# Fitting a minibinder to a molybdenum cofactor guanylyltransferase

How can a small helical protein cover exposed leucines, prolines and a methionine while also satisfying the charged side chains scattered among them? That is the problem posed by this site on a probable molybdenum cofactor guanylyltransferase from Paenibacillus.

Target sequence: MPSSLKYTGIILAGGQSSRMGQNKALLPIDDHTIIERVAKALKPTVSSLWIAGNHNADYSFLKLSEVPDIFPGQGPLSGLHTALSQISSEWYAVSACDLPFASTVLMQYLIEQTRIEGIQAVIPMQHGRIHPLYAVYHYSVLPSLQTALAHNQLRVRDWLDQQQVKYVEIESLYDPNVKEVSSFQSISEYSLYNMNDPQSYEHVLHLLEQYPSLV

Starting binder, 72 residues: MTEEQREILEGFKEMSEEDQERIIEALIRYGKRAKNEQQLFYIFELYYEGYAYGLYGSDYYYYSYYYYYYYY

Structure prediction before any mutation:
Amino acid sequence: MPSSLKYTGIILAGGQSSRMGQNKALLPIDDHTIIERVAKALKPTVSSLWIAGNHNADYSFLKLSEVPDIFPGQGPLSGLHTALSQISSEWYAVSACDLPFASTVLMQYLIEQTRIEGIQAVIPMQHGRIHPLYAVYHYSVLPSLQTALAHNQLRVRDWLDQQQVKYVEIESLYDPNVKEVSSFQSISEYSLYNMNDPQSYEHVLHLLEQYPSLV
Amino acid sequence: MTEEQREILEGFKEMSEEDQERIIEALIRYGKRAKNEQQLFYIFELYYEGYAYGLYGSDYYYYSYYYYYYYY
């Protein structure tokens, strides 16, 4: 098992342009809110866990340290910058706050890939899409991140092209016939699923009702 | 009540009867999960945003239009 002493966990609450995005993480989806599930998923993989960029939401029930957003309203790169610039660590295990089915095992797998020499980030992919806000970053990405923000170059893909990235296609890590979609101890087709609108909220609730072992 | 909550309620009053009814139906159906009035308001806000701004209707490839088009 990799030592968690090298890895700081970050839940990104900022970097979204709307307050409503932060409130969605507080929606109830069973006995827990979404951000509670994200915190539970990440906590075993890291030595400490922080909330970055929270401004107006009450996350005090999580009993986690917080840092304020430096560049509010500048998207996901702003949130990442907030964490890396204000919290000292070699590696950062990063998650958006809107992943109801975040997987401890997936994050552990991503962390294990950081042992590849020269890698600055480990980023999962699913169905041809990268998920840079459930990913692991080395502190050495910070200078180029600062440059990108200073030049208003806010596209995550363009910035990632400058980094030494290991991409992980998660389809090979789960069996689509396995129904444990929300277990922290498995990876599923929903491990990177974002909840952000009424239809996805209803889908999350349906999945939890159909597969209660997911809680 | 926050100023933001007040603005959302005023927006709700100006919606069509059809959209108001859809939001109320969602609160009836899903509001039992709320442990308090604040969580009930978060559910209301989710559905209000969905109908007022058209931010709904995706599976895996959810919403991303504003997120991935602009930042990704």
């Amino acid at each position: 098992m990799p030592s968690s002493l090298k890895y700081t966990g970050i839940i990104l609450a900022g970097g979204q342009s709307s307050r409503m995005g932060q409130n969605k993480a507080l929606l109830p989806i069973d006995d827990h809110t979404i951000i509670e599930r994200v915190a539970k998923a990440l906590k075993p993989t890291v030595s400490s866990l922080w909330i970055a960029g929270n401004h107006n939401a009450d996350y005090s029930f999580l009993k986690l340290s917080e840092v304020p957003d430096i560049f509010p309203g500048q998207g996901p790169l702003s949130g990442l910058h907030t964490a890396l610039s204000q919290i000292s660590s070699e590696w950062y295990a990063v998650s958006a706050c809107d992943l109801p089915f975040a997987s401890t095992v997936l994050m552990q797998y991503l962390i294990e890939q950081t042992r590849i020499e020269g890698i600055q980030a480990v980023i999962p992919m699913q169905h041809g899409r990268i998920h840079p806000l459930y990913a692991v970053y080395h502190y050495s990405v910070l200078p180029s991140l600062q440059t990108a923000l200073a030049h208003n170059q806010l596209r995550v893909r363009d910035w990632l092209d400058q980094q030494q990235v290991k991409y992980v296609e998660i389809e090979s890590l789960y069996d689509p016939n396995v129904k444990e979609v929300s277990s922290f101890q498995s990876i599923s087709e929903y491990s990177l699923y974002n909840m952000n609108d009424p239809q996805s909220y209803e889908h999350v609730l349906h999945l939890l009702e159909q597969y209660p072992s997911l809680v | 009540m926050t100023e933001e909550q007040r603005e959302i309620l005023e927006g709700f009053k100006e919606m069509s009867e059809e959209d108001q009814e859809r939001i109320i139906e969602a609160l009836i159906r899903y509001g039992k999960r709320a442990k308090n009035e604040q969580q009930l308001f978060y559910i209301f806000e989710l559905y209000y945003e969905g109908y007022a701004y058209g931010l709904y209707g995706s599976d895996y490839y959810y919403y991303s239009y504003y997120y991935y088009y602009y930042y990704y």

Every structure and outcome here is computed, not measured in a laboratory. Each variant is made from, and compared with, the best design so far, called the reference. Mutations are always in the binder.

## Loops and flanking positions

Binder Tyr62 lies in a loop and has no steady target contact. Does p.Tyr62Leu strengthen predicted binding?

Prediction: No, binding is expected to weaken. The variant cannot be placed reliably on the target, and the starting contacts do not explain why.

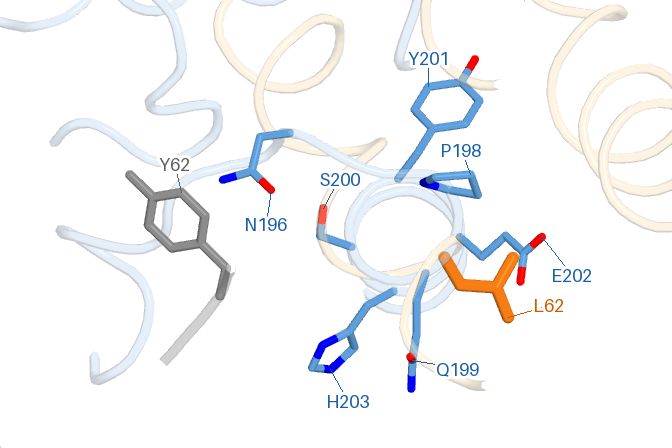
The p.Tyr62Leu mutation overlaid on the reference pose, with the old side chain gray, the new one orange and target residues, including Asn196, Pro198 and Glu202, blue. Dashes in these pictures mark polar contacts in a single prediction; the description keeps to bonds found in a majority of the models.

Binder Gln39, in helix 3, rests against target Pro28, while Ser64, in helix 4, has no steady partner. How do p.Gln39Asp and p.Ser64Asn together alter the interaction?

Prediction: The modelled interaction is diminished, and its geometry becomes uncertain. A short, charged aspartate may suit the proline ring poorly, but either mutation could be responsible.

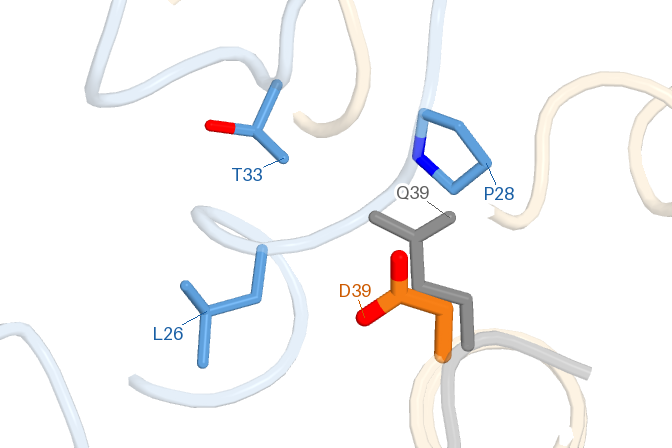
The p.Gln39Asp mutation overlaid on the reference pose, with target Leu26, Pro28 and Thr33.

In the binder's loops, Leu55 grazes target Asp197 and Pro198, and the terminal Tyr72 lies against target Pro132. What outcome is expected from p.Leu55Trp with p.Tyr72Leu?

Prediction: Binding is likely much impaired relative to the reference. No dependable pose emerges. Tryptophan may crowd the interface, although its effect cannot be separated from the terminal change.

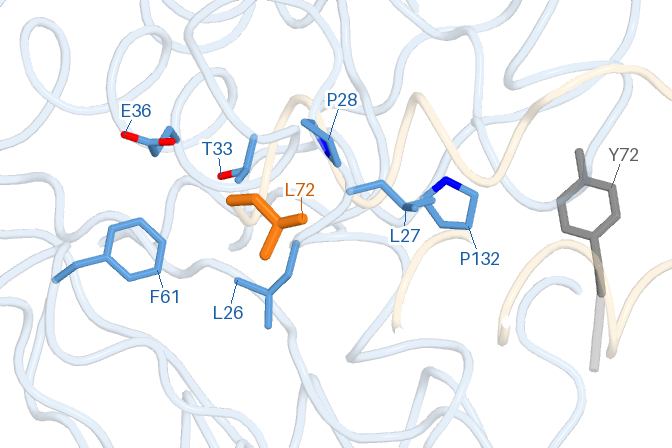
The p.Tyr72Leu mutation overlaid on the reference pose, with target residues including Pro132.

## Helix 3 and the patch around target Arg19

Binder Ala34 brushes target Pro28, and binder Leu46 nestles among target Lys24, Leu27, Asp197, Pro198 and Tyr201. Is p.Ala34Leu with p.Leu46Val an upgrade?

Prediction: No, it is a large computed downgrade, with no reliable placement. Valine is shorter than leucine and less comfortable in a helix, so it may underfill this hollow; added bulk at position 34 could also matter.

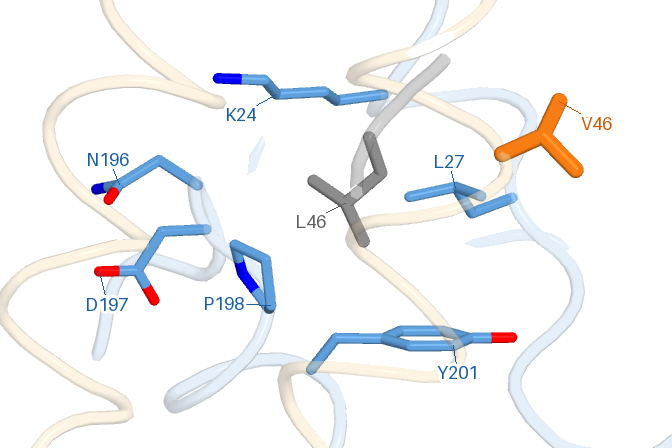
The p.Leu46Val mutation overlaid on the reference pose, amid target Lys24, Leu27, Pro198 and Tyr201.

Next to Leu46 in its hollow, binder Glu45 forms a salt bridge with target Arg19, touches Met20 and hydrogen-bonds to Asn23. Do p.Glu45Val and p.Leu46His strengthen predicted binding?

Prediction: No, modelled binding gets far weaker, and the pose is uncertain. Burying a polar histidine in leucine's place is plausibly costly, but the acid at position 45 disappears at the same time.

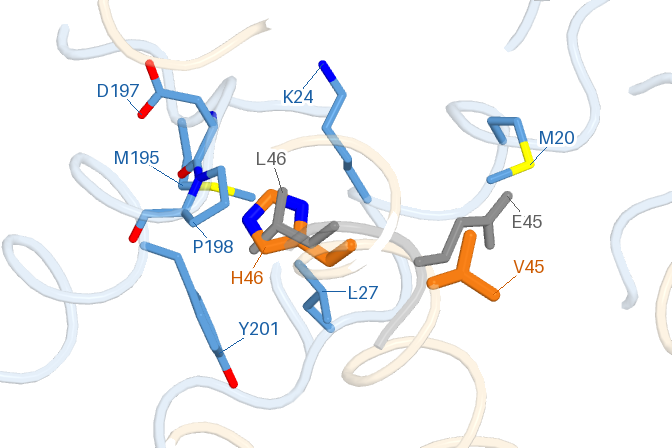
The p.Leu46His and p.Glu45Val mutations, with target Met20, Lys24, Leu27 and Tyr201.

Binder Glu45 pairs with target Arg19, while binder Glu49, a helical turn away, pairs with target Lys24 and touches Met20. How do p.Glu45Leu and p.Glu49Asp alter the interaction?

Prediction: They leave its computed strength about the same, and the variant is not kept. The pose shifts: Leu45 only skims target Asn23, Asp49 bridges to target Arg19 while touching Met20, and binder Tyr42 gains target Leu27. Asp49 may be compensating for the missing Glu45.

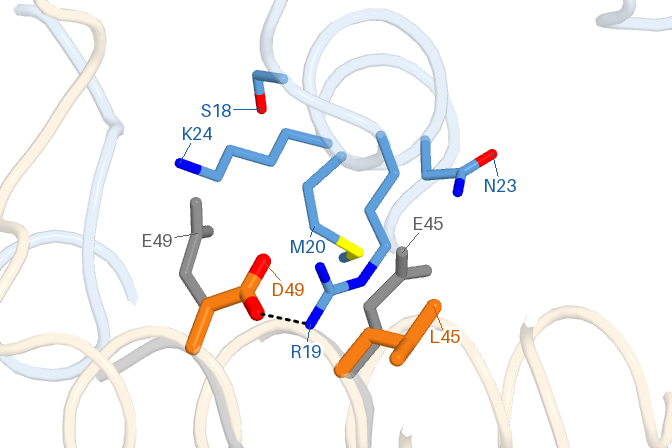
The p.Glu45Leu and p.Glu49Asp mutations, with target Arg19, Met20, Asn23 and Lys24.

Binder Glu4, in helix 1, forms a salt bridge with target Arg19, as Glu45 does. What is the expected outcome of p.Glu4Val with p.Glu45Asp?

Prediction: Binding is likely impaired, and no trustworthy arrangement appears. Removing one acid and shortening the other may leave the arginine poorly paired, though neither change is tested alone.

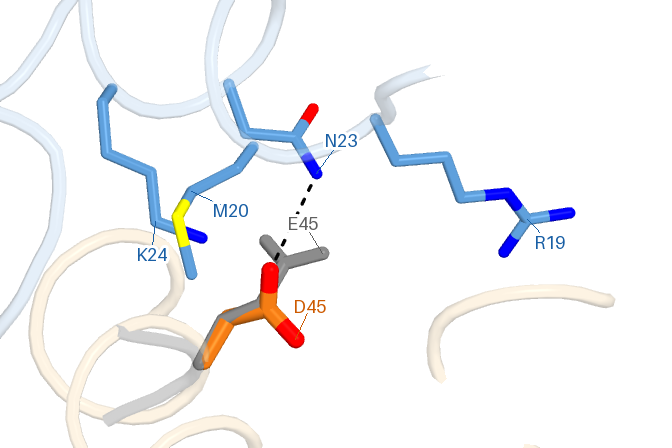
The p.Glu45Asp mutation, with target Arg19, Met20, Asn23 and Lys24.

Binder Glu4 lies against target Arg19, and binder Tyr60, in a loop, meets target Tyr193. Is p.Glu4Lys with p.Tyr60Phe an upgrade?

Prediction: No, it is a modelled downgrade without a dependable pose. Lysine could repel the arginine, but the loss of the Tyr60 hydroxyl may contribute too.

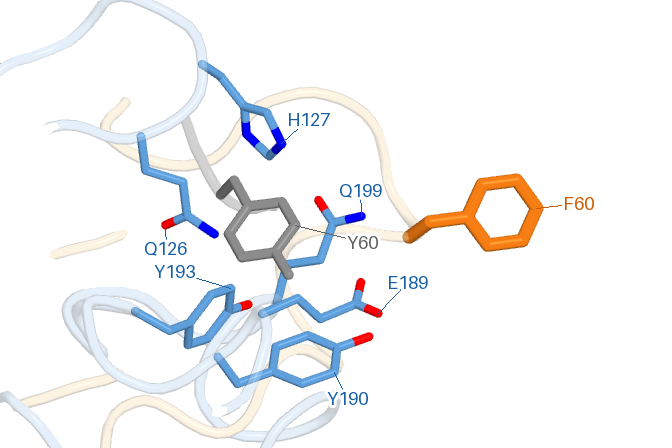
The p.Tyr60Phe mutation overlaid on the reference pose, with target residues including Tyr190 and Tyr193.

## Around the target helix beginning at Pro198

Binder Ser64 makes no lasting contact with the target. Does p.Ser64Trp strengthen predicted binding?

Prediction: No, binding is expected to weaken, and the binder's placement becomes unclear. Both variants that enlarge this serine fare worse, suggesting limited room, although its contacts offer no explanation.

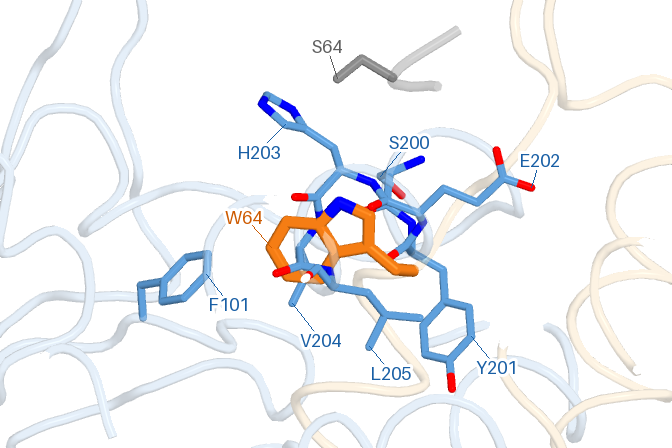
The p.Ser64Trp mutation overlaid on the reference pose, with target Phe101 and Ser200 through Leu205.

Binder Ser58, in a loop, lightly touches target Asp197 and Gln199. How does p.Ser58Phe alter the interaction?

Prediction: The computed interaction is diminished, with no clear docking position. A bulky nonpolar ring probably suits these polar neighbours less well than a small hydroxyl does.

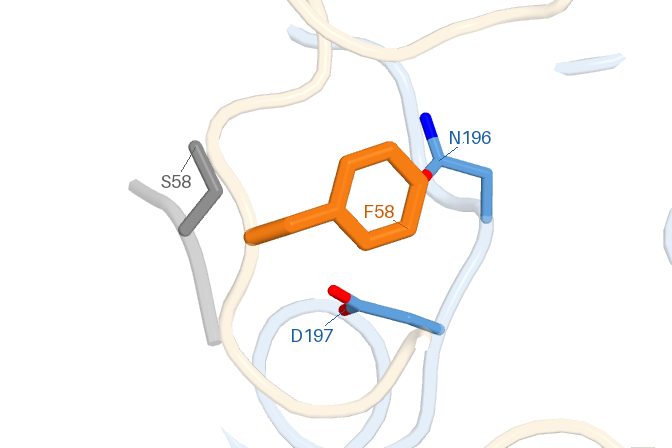
The p.Ser58Phe mutation overlaid on the reference pose, with target Asn196 and Asp197.

Binder Tyr47, in helix 3, covers target Pro198 and hydrogen-bonds to target Glu202. What outcome is expected from p.Tyr47His?

Prediction: Binding is likely impaired relative to the reference, and new contacts cannot be assigned reliably. Histidine keeps a ring but may be too short both to cover the proline and to reach the glutamate.

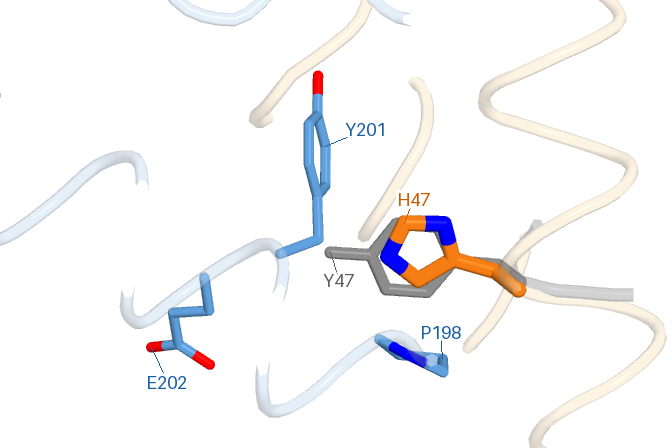
The p.Tyr47His mutation, with target Pro198, Tyr201 and Glu202.

## The binder's ends and the basic patch

Binder Glu49 contacts target Met20 and Lys24, and binder Tyr72 rests on target Pro132. Is p.Glu49Asp with p.Tyr72Ile an upgrade?

Prediction: Yes, it is a computed upgrade, and both mutations enter the reference. Ile72 fits among target Pro76, Ile130, Pro132 and Val156, and its backbone hydrogen-bonds to that of target Arg157. Asp49 pairs with target Arg19. Elsewhere, binder Tyr42 gains target Leu27, binder Tyr67 gains target Gln16, and binder Glu45 moves its packing from target Met20 to Arg19.

A compact, branched side chain seems to suit the nonpolar pocket around position 72. Still, neither mutation is isolated, and the earlier leucine there came with p.Leu55Trp, so leucine and isoleucine cannot be compared directly.

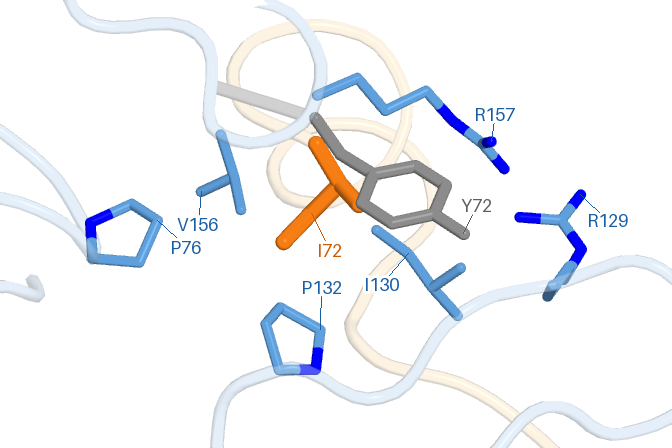
The p.Tyr72Ile mutation, with target Pro76, Ile130, Pro132, Val156 and Arg157.

In this reference, binder Glu4 still leans on target Arg19. Does p.Glu4Tyr strengthen predicted binding?

Prediction: No, modelled binding gets far weaker, with no reliable pose. Every variant that removes this glutamate fares worse, so its negative charge may help near the basic patch, though its modest contact hardly explains so large a drop.

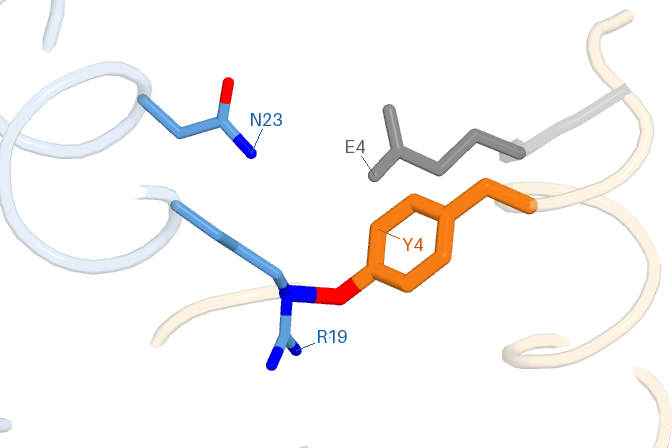
The p.Glu4Tyr mutation, with target Arg19 and Asn23.

## Helices 3 and 4 and their connecting loop

Binder Tyr42 lies across target Asn23, Leu26 and Leu27, whereas binder Tyr65 has no steady partner. How do p.Tyr42Ala and p.Tyr65Asp alter the interaction?

Prediction: The modelled interaction is enhanced, and both mutations are carried forward. Ala42 still touches the leucines, and Asp65 just reaches target Arg129. Binder Gln38 now meets target Leu26 and hydrogen-bonds to the backbone of target Asp58, while binder Tyr30 gains target Tyr201. Binder Gln39, Glu45 and Tyr71 lose their packing against target Pro28, Arg19 and Leu154, respectively. Alanine may let helix 3 settle closer, and aspartate may attract the arginine; their shares are unknown.

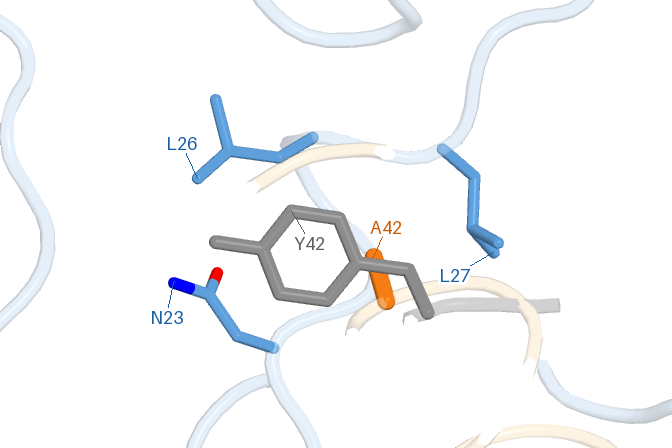
The p.Tyr42Ala mutation, with target Asn23, Leu26 and Leu27.

Binder Gln39 now touches target Thr33, and binder Tyr47 covers target Pro198 and Tyr201 while hydrogen-bonding to Glu202. What is expected from p.Gln39Ile with p.Tyr47Asn?

Prediction: Binding is likely greatly impaired, and the placement is doubtful. Asparagine lacks tyrosine's reach and broad surface, a reading consistent with the histidine variant, but position 39 may share the blame.

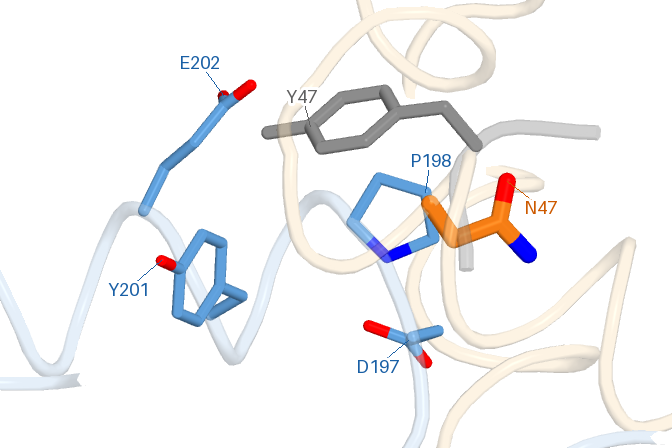
The p.Tyr47Asn mutation overlaid on the reference pose, with target Pro198, Tyr201 and Glu202.

Binder Tyr62 still lacks a steady target contact. Is p.Tyr62Ser an upgrade?

Prediction: Yes, it is a computed upgrade and becomes the reference. Ser62 only brushes target Asp197, but binder Gln39, Tyr53 and Leu55 gain packing against target Pro28, Arg19 and Met20, respectively. Since leucine here fares worse, albeit in the starting design, a small polar residue may help indirectly by letting the loop settle.

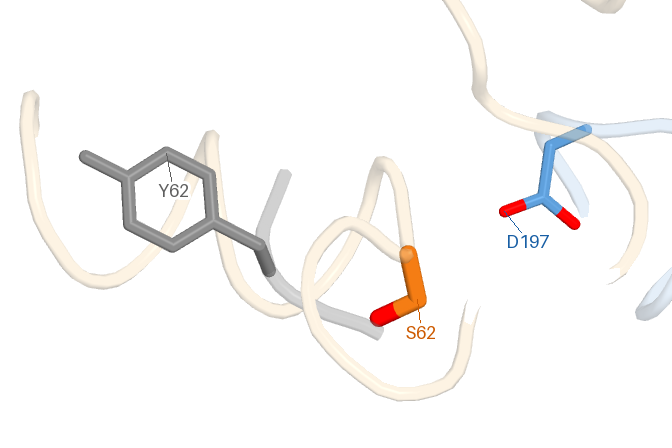
The p.Tyr62Ser mutation near target Asp197, with the earlier binder overlaid on the variant's pose.

## The whole interface

The best design carries p.Tyr42Ala, p.Glu49Asp, p.Tyr62Ser, p.Tyr65Asp and p.Tyr72Ile. It is predicted to be far better than the start, and its interface is modelled with confidence.

Final binder: MTEEQREILEGFKEMSEEDQERIIEALIRYGKRAKNEQQLFAIFELYYDGYAYGLYGSDYYSYSDYYYYYYI

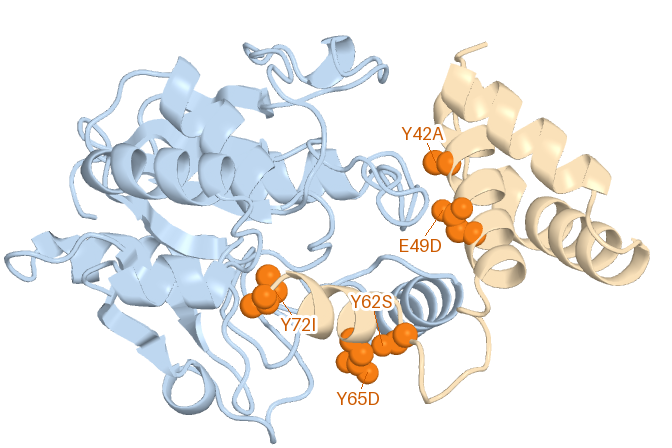
The final complex, with the target pale blue, the binder pale orange and side chains that differ from the start as orange spheres.

What does this target want? At the centre, the predictions favor leucine at binder position 46, among target Leu27, Pro198 and Tyr201, and tyrosine at 47, reaching target Glu202. Near the basic patch they favor acids: binder Glu4 is best retained, and Asp49 ends up bridging target Arg19 and Lys24. Binder Glu45 appears more negotiable.

Toward the edges, the favored design has compact side chains, several introduced in pairs: alanine at 42 against target Leu26 and Leu27, isoleucine at 72 beside target Pro132, serine at 62, and aspartate at 65, which finally forms a salt bridge with target Arg129. The predictions argue against large aromatics at binder positions 58 and 64, where Ser64 ends up hydrogen-bonding to target Asn196, and against leucine at 62, shortening Tyr47 or, less certainly, replacing Leu46.